# Reading a Designed Interface, One Substitution at a Time

The target is a carboxymuconolactone decarboxylase family protein from Actinomycetes.

Target sequence: MPFGGSLARRESELVILTVATERRCEYEREHHRLLGRRAGLTPAEIEGILADETVASLSPREQVLRESARVLVRTKDLDDVQWAALRRMTTEREAIELLLLVGHYDVLATTLTTLRLEPDKHR

Starting binder design: SLEAVIAGLKRKYDETYATYERLLADAASVTGEDGRAEYELQKFALEVKLRLLGESIEEFEAIVAAQ

Computed backbone of the complex, before any changes:
């Protein structure tokens, strides 16, 4: 797969749901509920992520991916302690993929929210 | 409109792909270990960007087609 990343689909969807929650982007929250289920997140995990709650069933690596995504959206950076925590759980390529994934969905959230595009618009 | 978002994503995809092609075309001019490491990282980052753009284009197109 010439354009494939190294994060699992479950992990990518976890991060996307985290960004959508931080940005309060209803379009991405609703769309990625379904995609998260297809990627192997349980309904309880998805609803916990969307409610910004502790989700104890996530692995230690998944907890770090989620927290890193939160920090990136909130502060646009990771400090040295936060970076080290991410790198203990990821390869360099995985960490770069996370940065790009968060950035991509942060931009989409801004675009969709500013344009007032919602899941039920055509109703 | 979602169609306008799709069009914007497609334009960004084409721009990113052109940058990727230029990077590949310049591969033979890359020298040294640091140069090669930088080239490989840039190549990987562009590949991830193209994947993300393509996936979002497909997702939004599927939504429009279901309307």
């Amino acid at each position: 797969m010439p354009f494939g990343g190294s994060l699992a689909r479950r992990e990518s969807e976890l991060v996307i749901l985290t960004v959508a929650t931080e940005r309060r982007c209803e379009y991405e929250r609703e769309h990625h509920r379904l995609l998260g289920r297809r990627a192997g997140l349980t309904p309880a995990e998805i609803e916990g992520i969307l409610a910004d709650e502790t989700v104890a069933s996530l692995s230690p690596r998944e907890q770090v991916l989620r927290e890193s995504a939160r920090v990136l959206v909130r502060t646009k950076d990771l400090d040295d302690v936060q970076w080290a925590a991410l790198r203990r759980m990821t390869t360099e390529r995985e960490a770069i993929e996370l940065l790009l994934l968060v950035g991509h969905y942060d931009v989409l959230a801004t675009t969709l929210t500013t344009l007032r595009l919602e899941p039920d618009k055509h109703r | 409109s979602l169609e306008a978002v799709i069009a914007g994503l497609k334009r960004k995809y084409d721009e990113t792909y052109a940058t990727y092609e230029r990077l590949l075309a310049d591969a033979a001019s890359v020298t040294g270990e640091d140069g090669r490491a930088e080239y490989e990282l840039q190549k990987f980052a562009l590949e991830v960007k193209l994947r993300l753009l393509g996936e979002s284009i497909e997702e939004f197109e599927a939504i429009v087609a279901a309307q």

Every structure and every binding outcome described here is computed from models of the target and binder together; none has been measured.

## 1. L53→R/E59→Q

Both positions lie on the binder's helix 2. What happens when the starting design trades a greasy leucine for a charged arginine at 53, and an acidic glutamate for a neutral glutamine at 59?

Prediction: predicted affinity rises, and both substitutions are carried forward. L53 rests against target H104, and R53 keeps that contact. E59 sits only loosely near target H31, H32, L35 and Y105, whereas Q59 settles against H31. Glutamine is about the same size as glutamate but has no charge, which may suit this mixed surface better. Since the two substitutions arrive together, the gain cannot be assigned to either one.

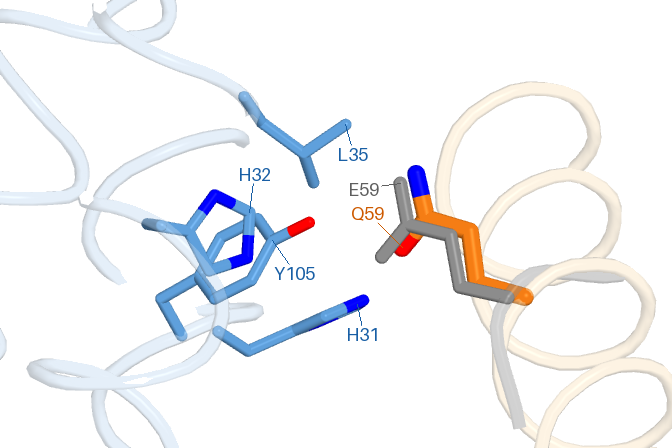
Close-up of E59→Q with target residues H31, H32, L35 and Y105; the old side chain is gray, the new one orange and the target's residues blue. Dashes in these pictures mark polar contacts in a single prediction; some don't hold up in repeat predictions, and the text doesn't count them.

## 2. L52→D

Position 52 is also on helix 2. Can the running best accept an acidic side chain here in place of leucine?

Prediction: the modelled interface improves, and D52 joins the running best. L52 lies against target L100, L101 and H104, and its backbone makes a hydrogen bond to H104. D52 keeps the backbone hydrogen bond and the contact with H104 but gives up both leucines. Nearby, binder R51 now also lies against target E97. Losing greasy contact would not normally be expected to help, so the contacts alone do not explain this gain.

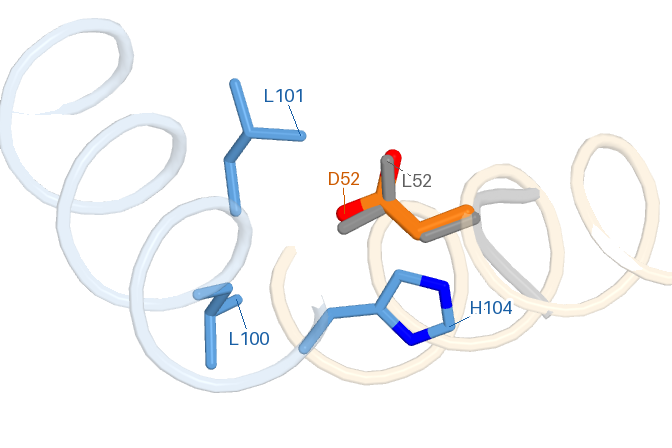
Close-up of L52→D with target residues L100, L101 and H104.

## 3. E40→L

E40 sits near the start of helix 2. Would a greasy leucine serve better than this glutamate?

Prediction: the substitution is predicted to impair binding severely, so E40 stays. In the running best, E40 has only a light contact with target R93. With L40, the model no longer places this region reliably against the target. A likely reason is charge: glutamate is negative and R93 is positive, and leucine offers nothing in exchange.

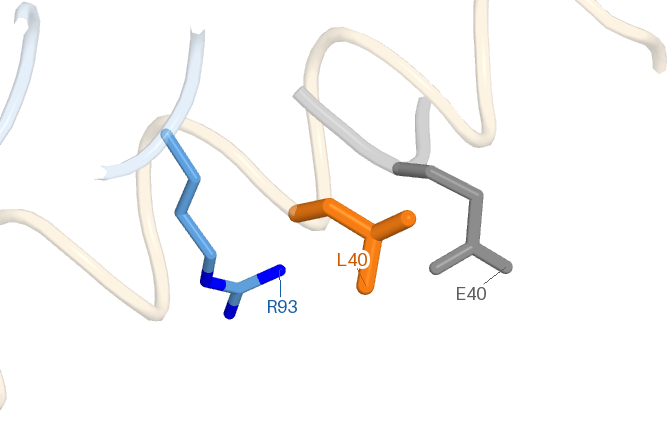
Close-up of E40→L with target residue R93.

## 4. S1→T/F60→S

S1 is in the loop at the binder's start, and F60 is toward the end of helix 2. What if the first gains a methyl group while the second shrinks from a large aromatic ring to a small polar side chain?

Prediction: predicted affinity falls sharply, and neither substitution is kept. S1 only grazes target L117, while F60 lies against target Y27 and L108. Neither T1 nor S60 has a dependable position in the new model. Serine is too small and polar to replace the phenylalanine's greasy surface, which probably matters here, though the pair was not separated.

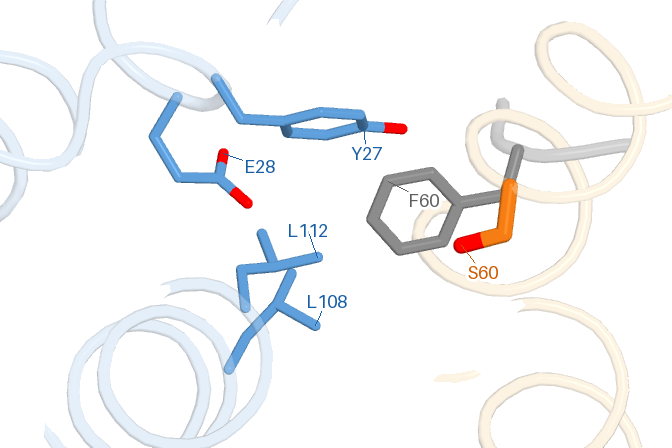
Close-up of F60→S with target residues Y27, E28, L108 and L112.

## 5. R51→N/F60→L

Both residues are on helix 2. Can a shorter, uncharged asparagine stand in for R51 while leucine replaces the ring at 60?

Prediction: this design is predicted to destabilize the complex strongly, and the running best is unchanged. R51 forms a salt bridge with target E97; N51 touches target F3 instead. F60 covers Y27 and L108, but L60 keeps only a faint contact with Y27. Binder L9, on helix 1, also loses its contact with L108. Asparagine has no charge with which to pair E97, a plausible part of the loss, but the share due to each substitution is unknown.

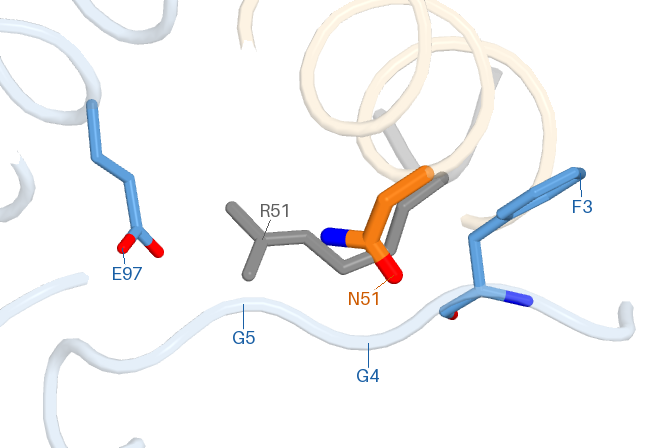
Close-up of R51→N with target residues F3, G4, G5 and E97.

## 6. F44→M/K49→D/Q59→V

Here three helix 2 positions change at once: an aromatic ring becomes a flexible methionine, a positive lysine becomes a negative aspartate, and a polar glutamine becomes a greasy valine. Does the interface hold?

Prediction: the modelled interface deteriorates badly, and all three are dropped. Before the change, F44 rests against target R93 and I96, K49 lies along L100, and Q59 hovers near H31, H32, L35 and Y105. Afterwards none of the three has a trustworthy placement. Aspartate is shorter than lysine and may cover L100 less well, but the trio does not reveal which substitution does the damage.

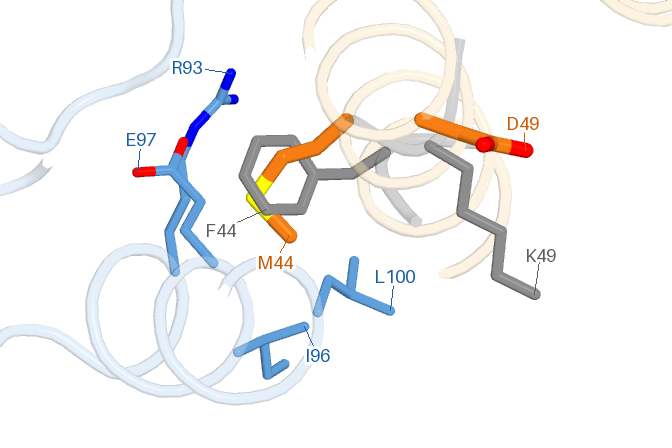
Close-up of F44→M and K49→D with target residues R93, I96, E97 and L100.

## 7. F44→L/R51→M

What if F44 becomes leucine, still greasy but no longer aromatic, and R51 becomes an uncharged methionine?

Prediction: predicted affinity drops by a large margin, so F44 and R51 remain. F44 contacts target R93 and I96, and R51 holds its salt bridge with E97. The model gives no reliable position for L44 or M51. Methionine cannot form that salt bridge, which may contribute; the effect of losing the ring at 44 cannot be judged separately.

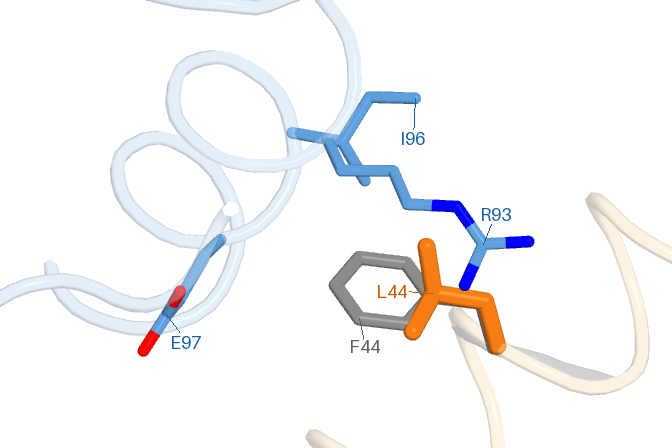
Close-up of F44→L, laid onto the earlier design's pose, with target residues R93, I96 and E97.

## 8. E40→W

Position 40 comes up again. Could a broad aromatic tryptophan make more of this spot than glutamate does?

Prediction: the substitution is predicted to impair binding severely, and E40 is retained. The slight contact between E40 and target R93 gives way to a model in which W40 has no dependable place. Tryptophan adds a great deal of surface but, like leucine, lacks the negative charge that may suit R93.

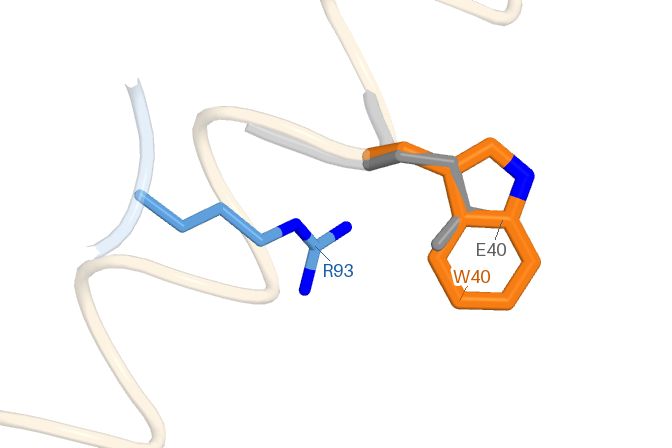
Close-up of E40→W, laid onto the earlier design's pose, with target residue R93.

## 9. V48→L/Q59→Y

Both positions are on helix 2. Is there room for a slightly larger greasy side chain at 48 and a bulky aromatic one at 59?

Prediction: the pair is predicted to destabilize the complex strongly, and neither is carried forward. V48 sits against target E97 and L100, while Q59 stays loosely near H31, H32, L35 and Y105. Neither L48 nor Y59 is placed with any certainty. Both replacements are larger, so crowding is possible, but nothing here shows which one is responsible.

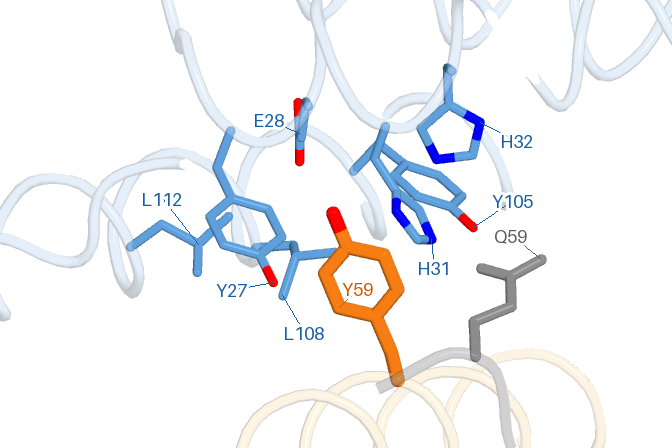
Close-up of Q59→Y with target residues Y27, E28, H31, H32, Y105, L108 and L112.

## 10. L2→F

L2 lies at the start of helix 1. Does a larger, aromatic side chain strengthen its hold?

Prediction: predicted affinity falls, though less drastically than in the severe failures above, and L2 stays. L2 rests against target Y27. F2 keeps that contact and adds one with L117. On contacts alone this looks like a gain, so they do not explain the decline.

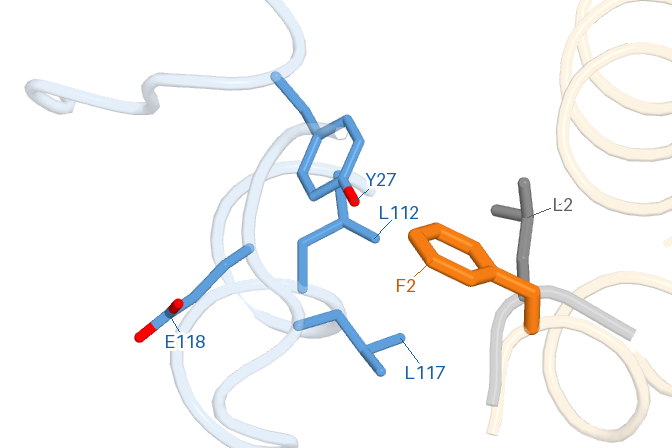
Close-up of L2→F with target residues Y27, L112, L117 and E118.

## 11. I63→R

I63 is near the end of helix 2. Can a long, positively charged arginine take the place of this greasy residue?

Prediction: the modelled interface deteriorates severely, and I63 is kept. I63 nestles against target Y27 and H31, while R63 cannot be positioned with confidence. A plausible inference is that a long, positive side chain is a poor fit beside these two residues.

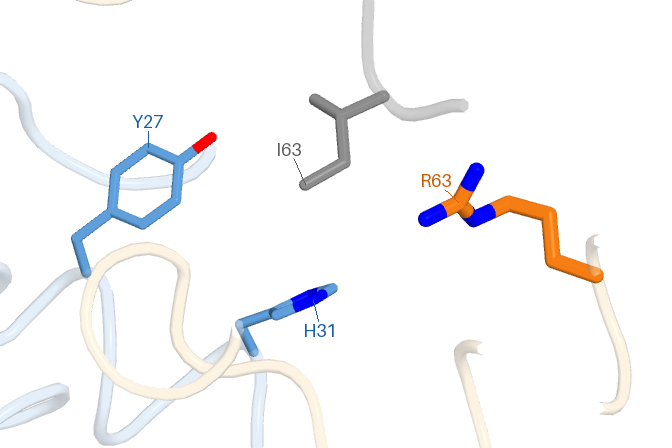
Close-up of I63→R, laid onto the earlier design's pose, with target residues Y27 and H31.

## 12. E40→K

What if the charge at position 40 is reversed, from negative to positive?

Prediction: binding is predicted to suffer heavily, so E40 survives again. E40's light contact with target R93 disappears, and K40 has no lasting contact of its own. Binder L41 also loses its hold on I96, while R51 gains contact with G4. Lysine and R93 are both positive, so repulsion is a reasonable explanation.

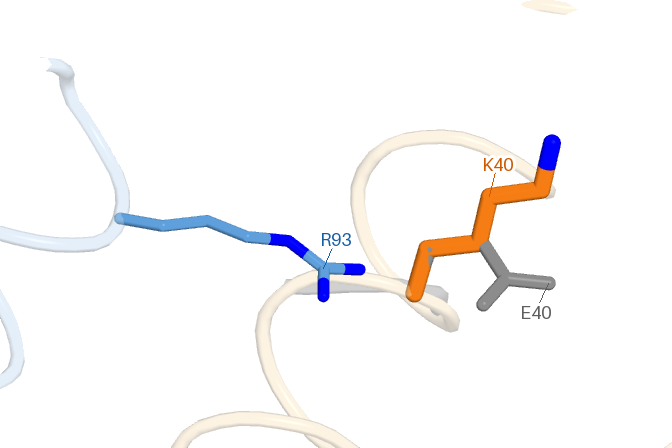
Close-up of E40→K with target residue R93.

## 13. L41→F

L41 is the next residue along helix 2. Does phenylalanine improve on leucine?

Prediction: predicted affinity falls, plainly but not extremely, and L41 remains. Both side chains rest against target I96, and binder Q59 even gains contact with L35. The listed contacts therefore give no clear reason for the loss.

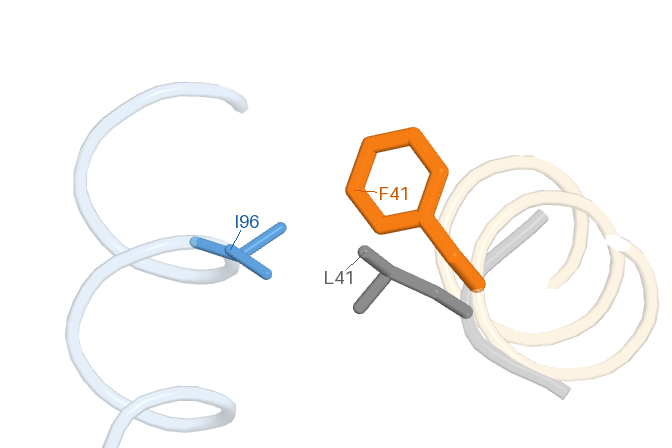
Close-up of L41→F with target residue I96.

## 14. V5→L/Q59→S/I63→A

V5 is on helix 1, the other two on helix 2. What is the net effect of enlarging 5 while trimming 59 and 63?

Prediction: the trio is predicted to impair binding severely, and none of it is kept. L5, like V5, stays in loose reach of target L108, T111, L112 and L117, but not L115. S59 gains a hydrogen bond to H31. A63, however, retains only a trace of the contact I63 makes with Y27 and H31. Alanine's small size may leave that area poorly covered, though the substitutions were not tested apart.

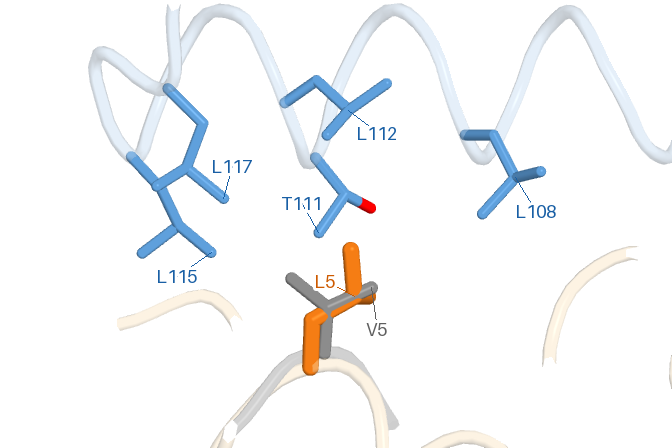
Close-up of V5→L with target residues L108, T111, L112, L115 and L117.

## 15. A37→H/D52→L/I63→D

All three are on helix 2. What if histidine enters at 37, leucine returns at 52, and a short acidic side chain replaces I63?

Prediction: predicted affinity rises, and all three substitutions enter the running best. A37 has no steady target contact, but H37 makes a hydrogen bond to E92. L52 regains contact with L101 and keeps its contact with H104 and its backbone hydrogen bond there. D63 exchanges greasy contact for hydrogen bonds to Y27 and H31, despite lying near the like-charged D120.

The surroundings shift too. Binder L41 reaches E92, and F44 moves from I96 toward E97. R51 loses some contact with E97 and comes near the like-charged R9. The new hydrogen bonds may outweigh these costs, but the gain belongs to the trio as a whole.

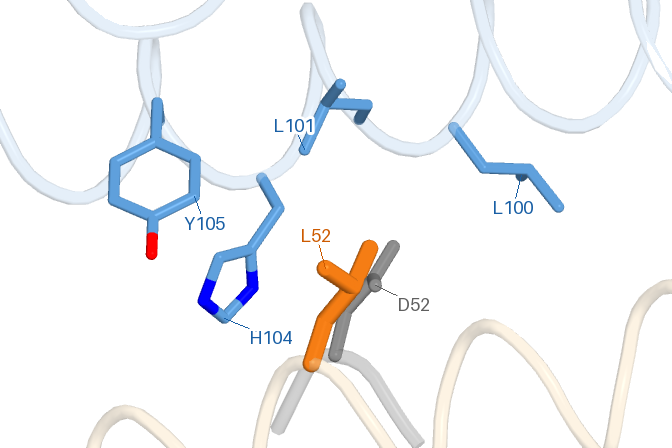
Close-up of D52→L with target residues L100, L101, H104 and Y105.

## 16. F44→Y

Tyrosine keeps the ring of phenylalanine and adds a hydroxyl group. Does that help at position 44?

Prediction: predicted affinity is essentially unchanged, so F44 stays. Both side chains lie against target R93 and E97. Y44 adds hydrogen bonds to E97 and to both the side chain and backbone of S6, and binder L52 gains contact with L100. Perhaps the cost of drawing a polar group away from water offsets these additions.

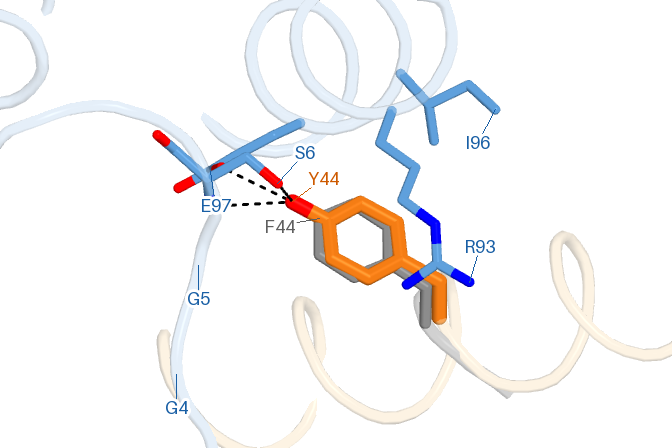
Close-up of F44→Y with target residues G4, G5, S6, R93, I96 and E97.

## 17. V5→I

Finally, what does one extra carbon do at position 5 on helix 1?

Prediction: the modelled interface neither improves nor deteriorates appreciably, and V5 is retained. V5 only skims target T111, L115 and L117; the larger I5 sits firmly against T111, L112 and L115. Binder Y17 and R51 gain contact with F3, and R51 also reaches G4. Meanwhile R53 loses its contact with H104, which may cancel part of the benefit.

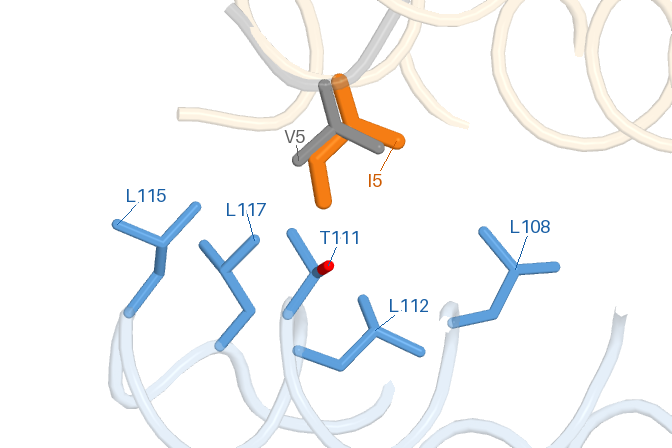
Close-up of V5→I with target residues L108, T111, L112, L115 and L117.

## The overall best

The best design is the one reached with A37→H/D52→L/I63→D. Relative to the start it carries A37→H/L53→R/E59→Q/I63→D, with leucine back at 52, and its predicted affinity is far higher.

Final design: SLEAVIAGLKRKYDETYATYERLLADAASVTGEDGRHEYELQKFALEVKLRLRGESIEQFEADVAAQ

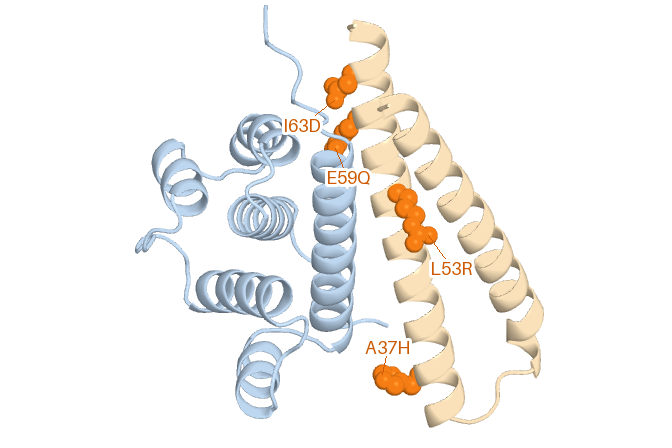
The whole final complex, with the target in pale blue, the binder in pale orange, and the side chains that differ from the start as orange spheres.

## What this target wants from a binder

The predictions favor a helix 2 that combines greasy contact with well-placed charge. The clearest lesson is at 40: keep glutamate near target R93, because leucine, tryptophan and lysine each fail badly on their own.

At 44, an aromatic ring is the safest choice. Phenylalanine and tyrosine perform alike, while leucine and methionine appear only in failed combinations. At 51, arginine can pair with target E97; both uncharged replacements fail, though always alongside another substitution. At 60, phenylalanine covers Y27, L108 and L112, and smaller side chains appear only in losing pairs.

Position 63 favors a side chain that suits Y27 and H31. Isoleucine works, and aspartate succeeds within a winning trio, but arginine alone is strongly unfavorable. Position 52 accepts leucine or aspartate, perhaps because the backbone hydrogen bond to H104 persists with either. Histidine at 37, arginine at 53 and glutamine at 59 all belong to improved designs, but their separate contributions remain unknown.

Bigger is not reliably better. Leucine is preferred to phenylalanine at both 2 and 41, and isoleucine at 5 brings more contact without a predicted gain. What to avoid, then, is losing the negative charge near R93, placing a long positive side chain beside Y27 and H31, and judging a substitution by added contact alone.